# Designing a minibinder for a Streptomyces DUF6415 protein

The target is a DUF6415 family natural product biosynthesis protein from Streptomyces luteireticuli.

Target sequence: MNRPVAGADGDVPVIAPMLTGDTRPVDLVTIRATADRALQERASVPRRAEVRELTSALHEHLVLLVEAAQHRRDEAKGEARRHWAAVLNRGQMDLARRGNTGQSAVQYLQEIARTCRYLTDLLAR

Starting binder: SILEEFRKKYEILKKIVNKLVDNKISPEDKEKLEQFLEEIEDLIDILEKVEEEGNEEGIEDMPYFITDYFDDLIIYIFSIIEN

Co-folded model of the target and the binder:
């Protein structure tokens, strides 16, 4: 019904626990750890394969986080609702820009990692 | 403080946006610029409340998140100017 705007449908829709409004702590911990890996300080530029793998994982994570944020926004009122709305809009912009920006691949990875980490921490409150 | 820095940056960018709006930009660009400013202001206001209440756990990334939002606005402004 209210499907995410991301343009890719897989062969089989995956209905995650977040569609029911249920957010498991293990899922958030895993997503946060992946975002932390993407944001860790490095002495050298990460390998192209690692950038692609982390970007793909975080993109899939962000889809789930955006769905959870939509539920939280719908339940929220006043300032909390405006906060969720701004964060949601940012997450949706990140999803729409995958691979279609003037940014470097590393810059995009770091951007979605920060969005994922912020959403994860906000959902865990 | 980071809050003071964000308020200063917001005011500077708001002045730039107002000048762009006054100089004949598309209605779509105007609406998007105004949306950026509104959302950034909302996030800064929320950060201020969080700092006043001392409830900073779970929002450590908020300044980075706001910085990314500022960066997106700046990029969008340059795209308008360069066109």
């Amino acid at each position: 019904m209210n499907r995410p705007v991301a343009g890719a449908d897989g062969d089989v829709p995956v209905i995650a626990p977040m569609l029911t409004g249920d957010t498991r702590p293990v899922d958030l911990v895993t997503i946060r750890a992946t975002a932390d890996r993407a944001l860790q300080e490095r002495a050298s530029v990460p390998r192209r394969a690692e950038v692609r793998e982390l970007t793909s994982a975080l993109h899939e994570h962000l889809v789930l986080l955006v769905e959870a944020a939509q539920h939280r926004r719908d339940e929220a009122k006043g300032e909390a609702r405006r906060h969720w709305a701004a964060v949601l809009n940012r997450g949706q912009m990140d999803l729409a820009r995958r691979g279609n920006t003037g940014q470097s691949a590393v810059q995009y990875l770091q951007e979605i990692a920060r969005t994922c980490r912020y959403l994860t921490d906000l959902l865990a409150r | 403080s980071i809050l003071e820095e964000f308020r200063k940056k917001y005011e500077i960018l708001k002045k730039i946006v107002n000048k762009l709006v006054d100089n004949k930009i598309s209605p779509e660009d105007k609406e998007k610029l105004e949306q950026f400013l509104e959302e950034i202001e909302d996030l800064i206001d929320i950060l201020e409340k969080v700092e006043e209440e001392g409830n900073e756990e779970g929002i450590e990334d908020m300044p980075y998140f706001i910085t990314d939002y500022f960066d997106d606005l700046i990029i969008y402004i340059f795209s308008i100017i360069e066109n």

All structures and mutation effects here come from computer prediction rather than measurement.

## Candidate 1

Problem: What happens if the binder changes glutamate 39 to tryptophan, phenylalanine 65 to glutamate and aspartate 72 to tyrosine? On the target, Glu39 hydrogen-bonds to Asn89, Phe65 nestles among Val87, Arg90, Thr115 and Tyr118, and Asp72 forms salt bridges with Arg90 and Arg97.

Solution: Predicted affinity is far lower, and the binder cannot be placed reliably. Burying a charge and losing salt bridges could both contribute.

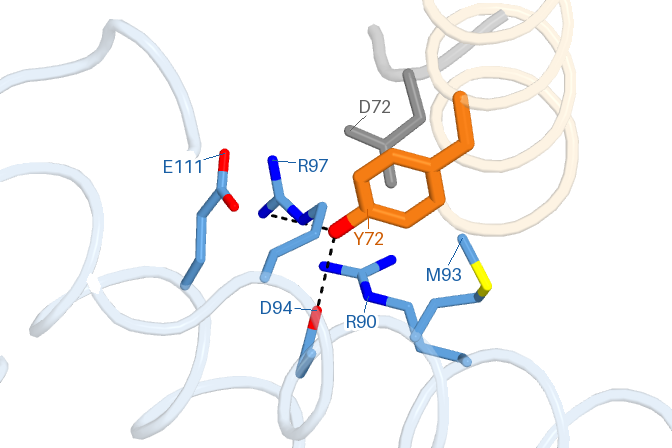
Aspartate 72 to tyrosine near Arg90 and Arg97, with the old side chain gray, the new orange and target residues blue. Only one of the repeated predictions is pictured each time, with dashes for its possible hydrogen bonds; the discussion ignores those that don't recur across predictions.

## Candidate 2

Problem: What about glutamate 57 to aspartate, phenylalanine 65 to tyrosine and aspartate 72 to glutamate? Glu57 grazes the target's Arg125, while the other two share its Arg90.

Solution: The candidate comes out far behind in the prediction, with no dependable pose. Even conservative mutations may disturb a close fit, though none can be singled out here.

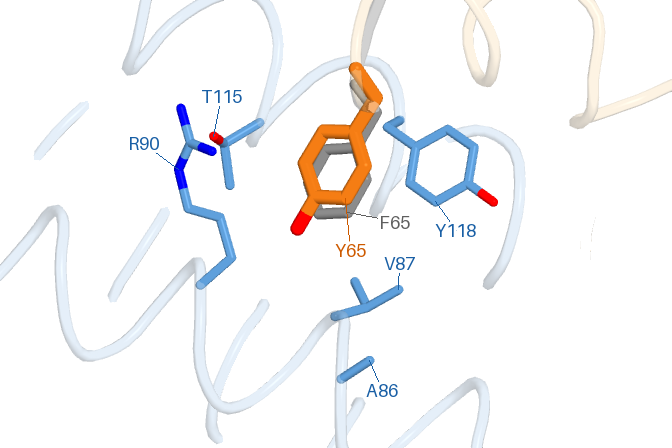
Phenylalanine 65 to tyrosine among the target's Val87, Arg90, Thr115 and Tyr118.

## Candidate 3

Problem: Asp68 forms a salt bridge with the target's Arg114. What follows from aspartate 68 to serine?

Solution: The mutation is predicted to be deleterious, and the pose becomes uncertain. Short, uncharged serine presumably cannot replace the ion pair.

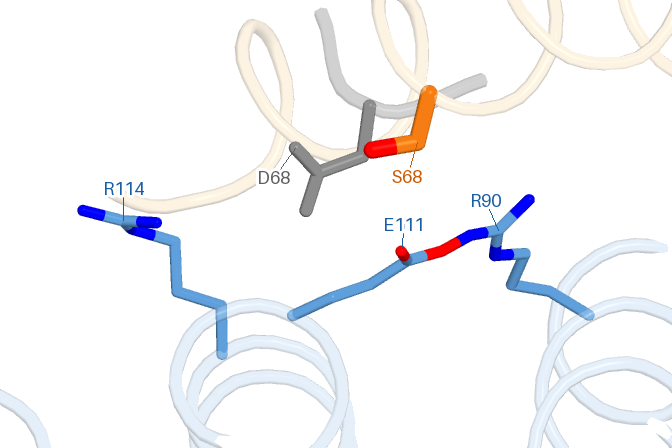
Aspartate 68 to serine near the target's Arg90, Glu111 and Arg114.

## Candidate 4

Problem: Lys49 lies against the target's Glu79 in a salt bridge. How does lysine 49 to tyrosine fare?

Solution: It is predicted to bind much more weakly, without a clear pose. The lost positive charge or the ring's bulk may be responsible.

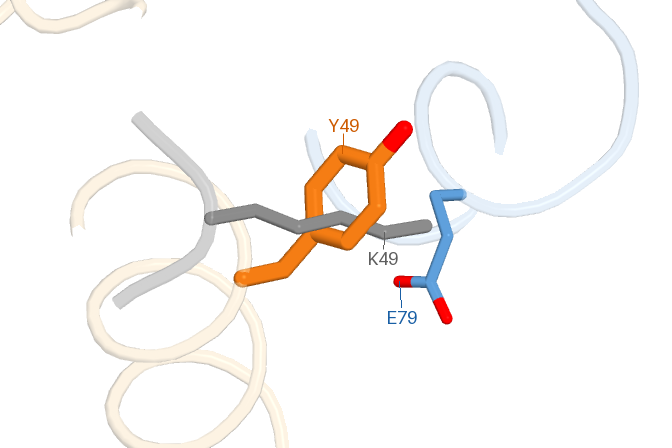
Lysine 49 to tyrosine beside the target's Glu79.

## Candidate 5

Problem: What comes of glutamate 57 to threonine, glycine 58 to methionine and leucine 73 to phenylalanine? Glu57 brushes the target's Arg125, Gly58 brushes its Asp121 and Leu122, and Leu73 has no lasting contact.

Solution: The candidate is predicted to bind worse, and its placement is unreliable. Such sparse original contacts do not explain why.

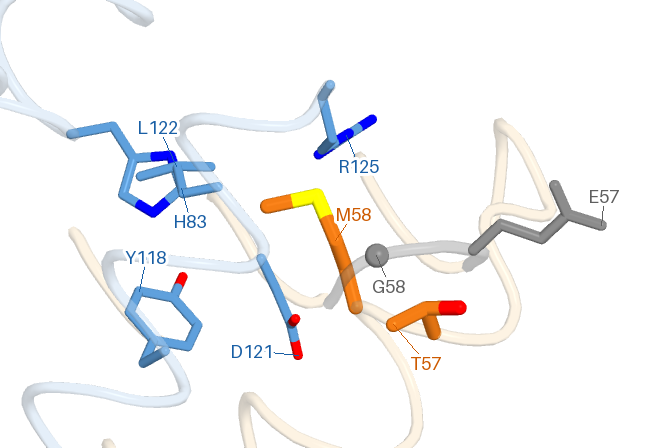
Glycine 58 to methionine and glutamate 57 to threonine, laid onto the earlier pose near the target's Tyr118, Asp121, Leu122 and Arg125.

## Candidate 6

Problem: Asp42 rests on the target's Arg82, while Asn55 and Glu57 just reach its Arg125. What is the effect of aspartate 42 to glycine, asparagine 55 to threonine and glutamate 57 to aspartate?

Solution: The set is predicted to be roughly neutral and is not kept. Only Asp57 still touches the target, lightly, suggesting that the lost contacts contribute little.

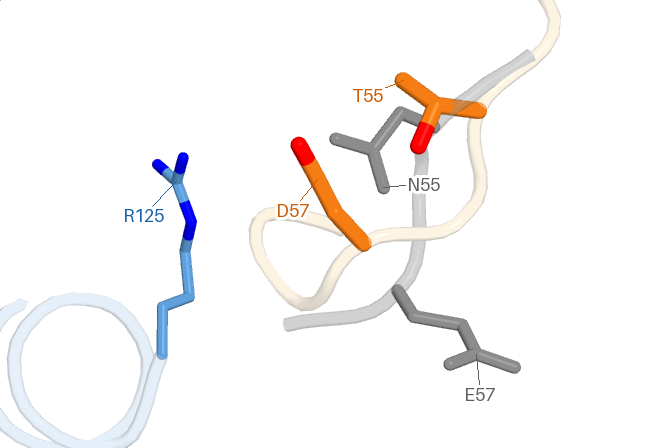
Glutamate 57 to aspartate and asparagine 55 to threonine near the target's Arg125.

## Candidate 7

Problem: Phe65 sits among the target's Val87, Arg90, Thr115 and Tyr118. What does phenylalanine 65 to tyrosine do alone?

Solution: Predicted affinity is lower, and no trustworthy pose emerges. The pocket probably lacks room or a partner for the hydroxyl, which may partly explain candidate 2.

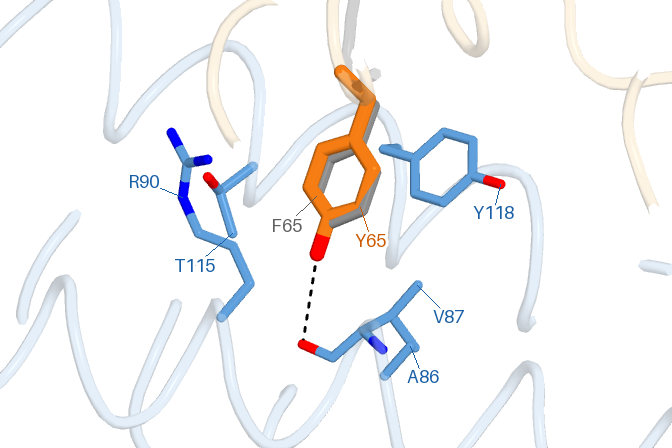
Phenylalanine 65 to tyrosine with the target's Ala86, Val87, Arg90, Thr115 and Tyr118.

## Candidate 8

Problem: How does the binder respond to valine 50 to histidine, glutamate 57 to threonine and tyrosine 64 to histidine? Val50 makes no regular contact, while Glu57 and Tyr64 skim the target's Arg125 and Arg114, respectively.

Solution: This candidate comes out ahead in the prediction and becomes the best design so far. In a shifted pose, His50 hydrogen-bonds to the target's Tyr118 and Thr57 to its Asp121, while His64 leans on its Arg114. Three marginal positions now engage, which plausibly explains the gain.

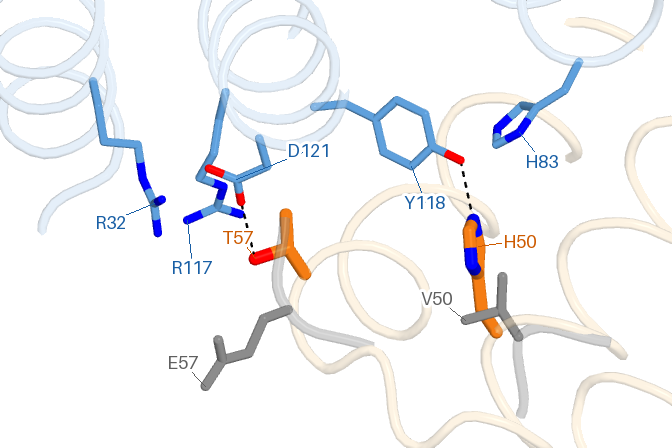
Glutamate 57 to threonine and valine 50 to histidine near the target's Arg117, Tyr118 and Asp121, with the old binder laid onto the new pose.

## Candidate 9

Problem: Ile46 now packs against the target's His83. What happens with isoleucine 46 to alanine?

Solution: The prediction puts it far behind, with the pose in doubt. In this particular design, the larger side chain may be needed to steady the binder against His83.

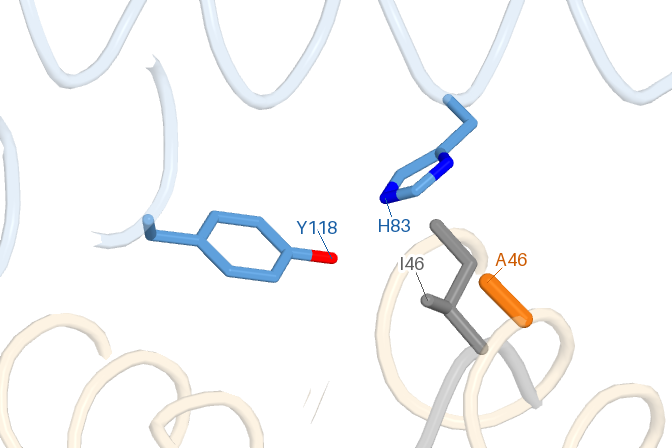
Isoleucine 46 to alanine near the target's His83 and Tyr118.

## Candidate 10

Problem: Asp45 and Glu52 stay clear of the target, while His64 leans on its Arg114. What about aspartate 45 to lysine, glutamate 52 to lysine and histidine 64 to glutamate?

Solution: Predicted affinity is higher, so all three are carried forward. Glu64 adds a salt bridge to the target's Arg117, and the pose shifts, breaking the hydrogen bonds of His50 and Thr57. The new ion pair is a plausible cause, although the lysines could help without touching the target.

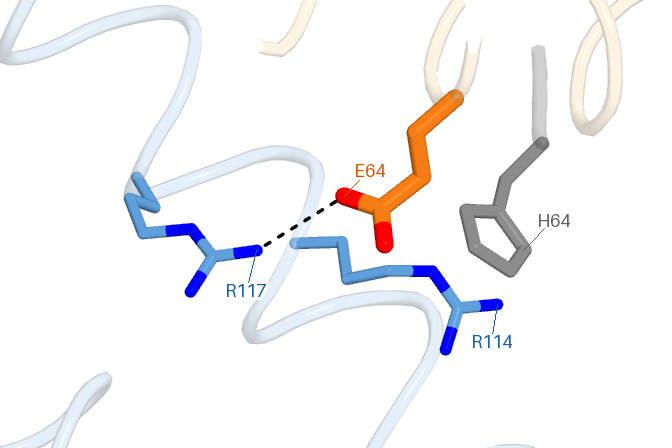
Histidine 64 to glutamate beside the target's Arg114 and Arg117.

## Candidate 11

Problem: Glu39 contacts the target's Ala86 and hydrogen-bonds to its Asn89. How does glutamate 39 to arginine compare?

Solution: It is predicted to bind more weakly. Arg39 touches both residues, but neither it nor the binder's Lys32 now hydrogen-bonds to Asn89. Positive charge probably suits this arginine-rich surface poorly.

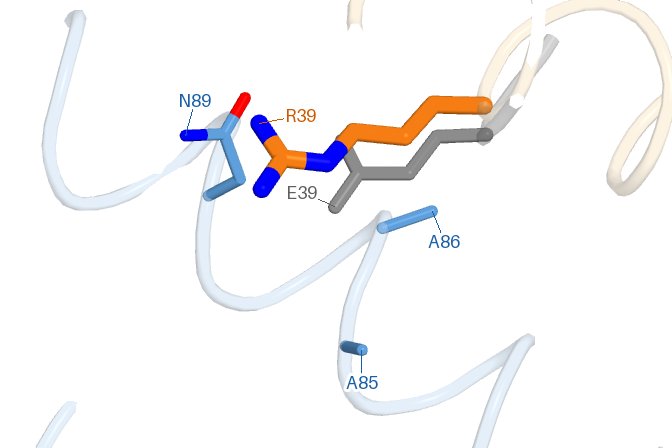
Glutamate 39 to arginine by the target's Ala85, Ala86 and Asn89.

## Candidate 12

Problem: Asp42 now forms a salt bridge with the target's Arg82. What does aspartate 42 to alanine bring?

Solution: The mutation is predicted to be beneficial and joins the best design so far. Ala42 still touches Arg82, and the binder's Glu39, Leu43 and Phe65 gain contacts. A small, helix-favoring residue may allow a closer fit, worth more than the salt bridge.

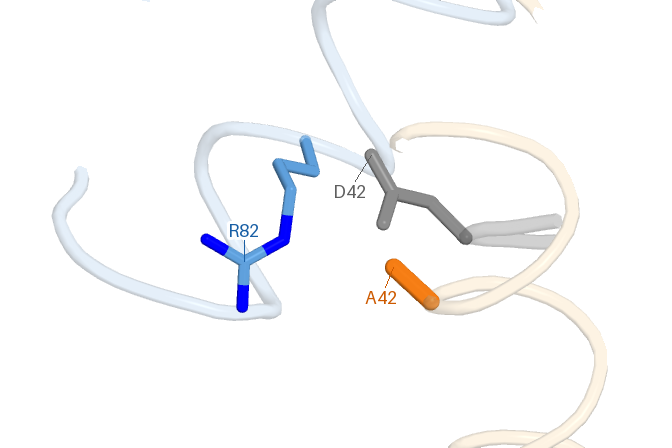
Aspartate 42 to alanine against the target's Arg82.

## Candidate 13

Problem: Glu64 now pairs with the target's Arg114 and Arg117. What if it reverts, glutamate 64 to histidine?

Solution: Predicted affinity is much lower. His64 keeps touching Arg114, but both salt bridges vanish and the pose moves. The negative charge appears important in this setting.

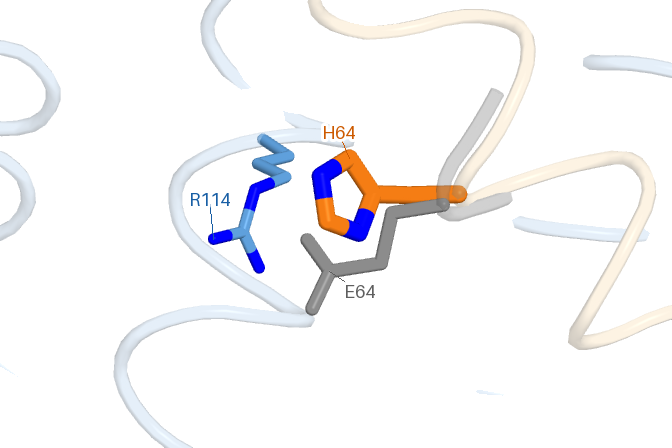
Glutamate 64 to histidine beside the target's Arg114, with the old binder laid onto the new pose.

## Candidate 14

Problem: What follows from glutamate 38 to aspartate, leucine 43 to phenylalanine and tyrosine 69 to aspartate? On the target, Glu38 grazes Arg82, Leu43 meets His83, and Tyr69 covers Ala86, Asn89 and Arg90, hydrogen-bonding to Asn89.

Solution: The candidate is predicted to bind far worse and has no convincing pose. Losing the tyrosine ring is one suspect, and crowding at position 43 is another.

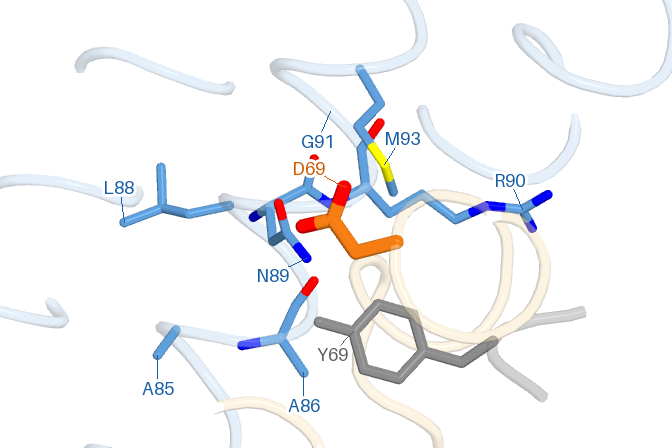
Tyrosine 69 to aspartate, laid onto the earlier pose near the target's Ala86, Asn89 and Arg90.

## Candidate 15

Problem: What about glutamate 39 to valine, alanine 42 to glutamine and isoleucine 46 to phenylalanine? On the target, Glu39 touches Ala85 and Ala86, Ala42 touches Arg82, and Ile46 touches Glu79 and His83.

Solution: It comes out far behind in the prediction. Val39 meets Ala86 and Asn89, Gln42 hardly reaches Arg82, and Phe46 retains only His83. Added bulk at 42 and 46 may spoil the fit.

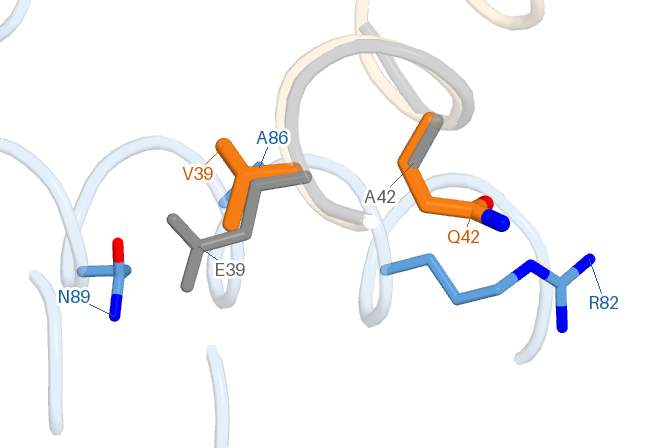
Glutamate 39 to valine and alanine 42 to glutamine near the target's Arg82, Ala86 and Asn89, with the old binder laid onto the new pose.

## Candidate 16

Problem: How do isoleucine 46 to alanine, glutamate 64 to histidine and aspartate 72 to asparagine act together? On the target, Ile46 touches Glu79 and His83, Glu64 pairs with Arg114 and Arg117, and Asp72 pairs with Arg90 close to the like-charged Glu111.

Solution: Predicted affinity is about unchanged, and the set is not adopted. The salt bridges go, but in a shifted pose His50 hydrogen-bonds to the target's Tyr118 and Thr57 to its Arg32. Relieved repulsion from Glu111 may also compensate. Two of these mutations are costly alone, so their effects seem to depend on context.

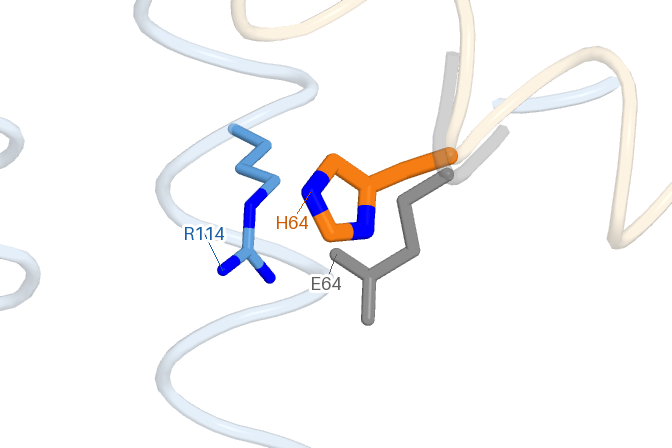
Glutamate 64 to histidine near the target's Arg114, with the old binder laid onto the new pose.

## Candidate 17

Problem: Gln35 and Gly58 make no lasting contact, while Ile46 touches the target's Glu79 and His83. What comes of glutamine 35 to leucine, isoleucine 46 to alanine and glycine 58 to methionine?

Solution: The candidate is predicted to bind more tightly and becomes the best design so far. On the target, Leu35 brushes Asn89, Ala46 keeps His83, and Met58 spreads across Tyr118, Asp121, Leu122 and Arg125. The binder's Glu53 also pairs with Arg125, and His50 regains Tyr118. Methionine's packing may drive the gain, but it is never tested alone and also appears in the unfavorable candidate 5.

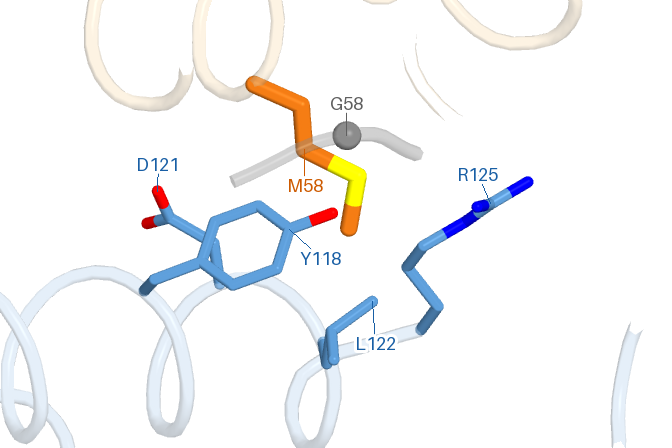
Glycine 58 to methionine among the target's Tyr118, Asp121, Leu122 and Arg125, with the old binder laid onto the new pose.

## Candidate 18

Problem: What happens with histidine 50 to tyrosine, glutamate 64 to methionine and tyrosine 69 to leucine? On the target, His50 hydrogen-bonds to Tyr118, Glu64 pairs with Arg117, and Tyr69 hydrogen-bonds to the Ala86 backbone while lying on Arg90.

Solution: Predicted affinity is far lower. Tyr50 meets His83 and Arg125, Met64 rests on Arg114, and Leu69 scarcely reaches Arg90. This packing apparently cannot replace three polar interactions.

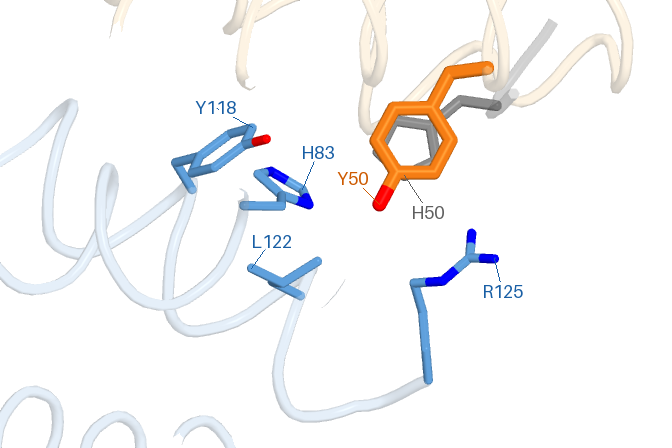
Histidine 50 to tyrosine near the target's His83, Tyr118 and Arg125.

## Candidate 19

Problem: Glu39 and Leu43 touch the target's Ala86, while Glu39 hydrogen-bonds to its Asn89 and His50 to its Tyr118. What about glutamate 39 to glutamine, leucine 43 to glutamine and histidine 50 to leucine?

Solution: The set is predicted to be strongly deleterious. Gln39 keeps its hydrogen bond, but Gln43 and Leu50 only skim the target. Looser nonpolar packing and the lost bond to Tyr118 are plausible causes.

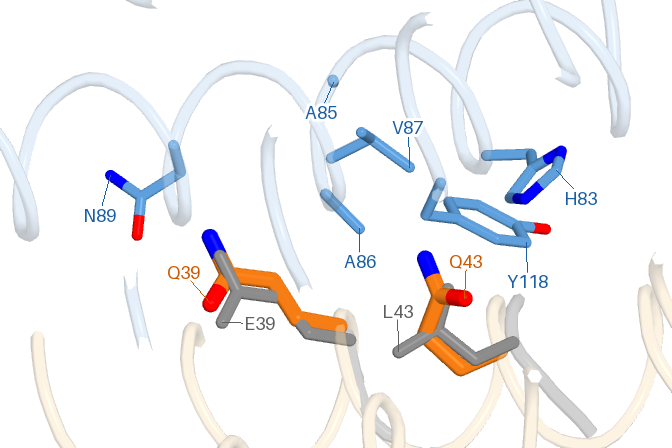
Glutamate 39 to glutamine and leucine 43 to glutamine near the target's His83, Ala86, Val87 and Asn89.

## What the target wants

Candidate 17 is the best overall, with a confidently modelled interface and predicted binding far better than at the start. It accumulates the mutations of candidates 8, 10, 12 and 17.

Final binder: SILEEFRKKYEILKKIVNKLVDNKISPEDKEKLELFLEEIEALIKALEKHEKEGNETMIEDMPEFITDYFDDLIIYIFSIIEN

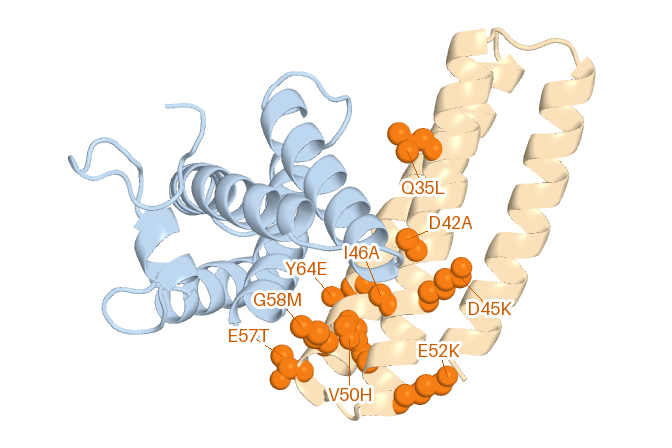
The final complex, with the target pale blue, the binder pale orange and side chains that differ from the start as orange spheres.

On the binder's third helix, the predictions favor phenylalanine at 65, in the pocket of the target's Val87, Arg90, Thr115 and Tyr118, with Met58, Met62 and Tyr69 extending the packing. Acidic residues at 61, 64, 68 and 72 complement the target's Arg32, Arg90, Arg97, Arg114 and Arg117.

On the second helix, they favor alanine at 42, leucine at 43, and hydrogen-bonding side chains at 39 and 50 for the target's Asn89 and Tyr118. Alanine at 46 is tolerated only alongside other changes.

The predictions argue against a hydroxyl at 65, arginine at 39, tyrosine at 49, and removing the charge at 64 or 68 on its own. Preferences at 43, 50, 58, 69 and 72 are less certain, because those positions change only in combination.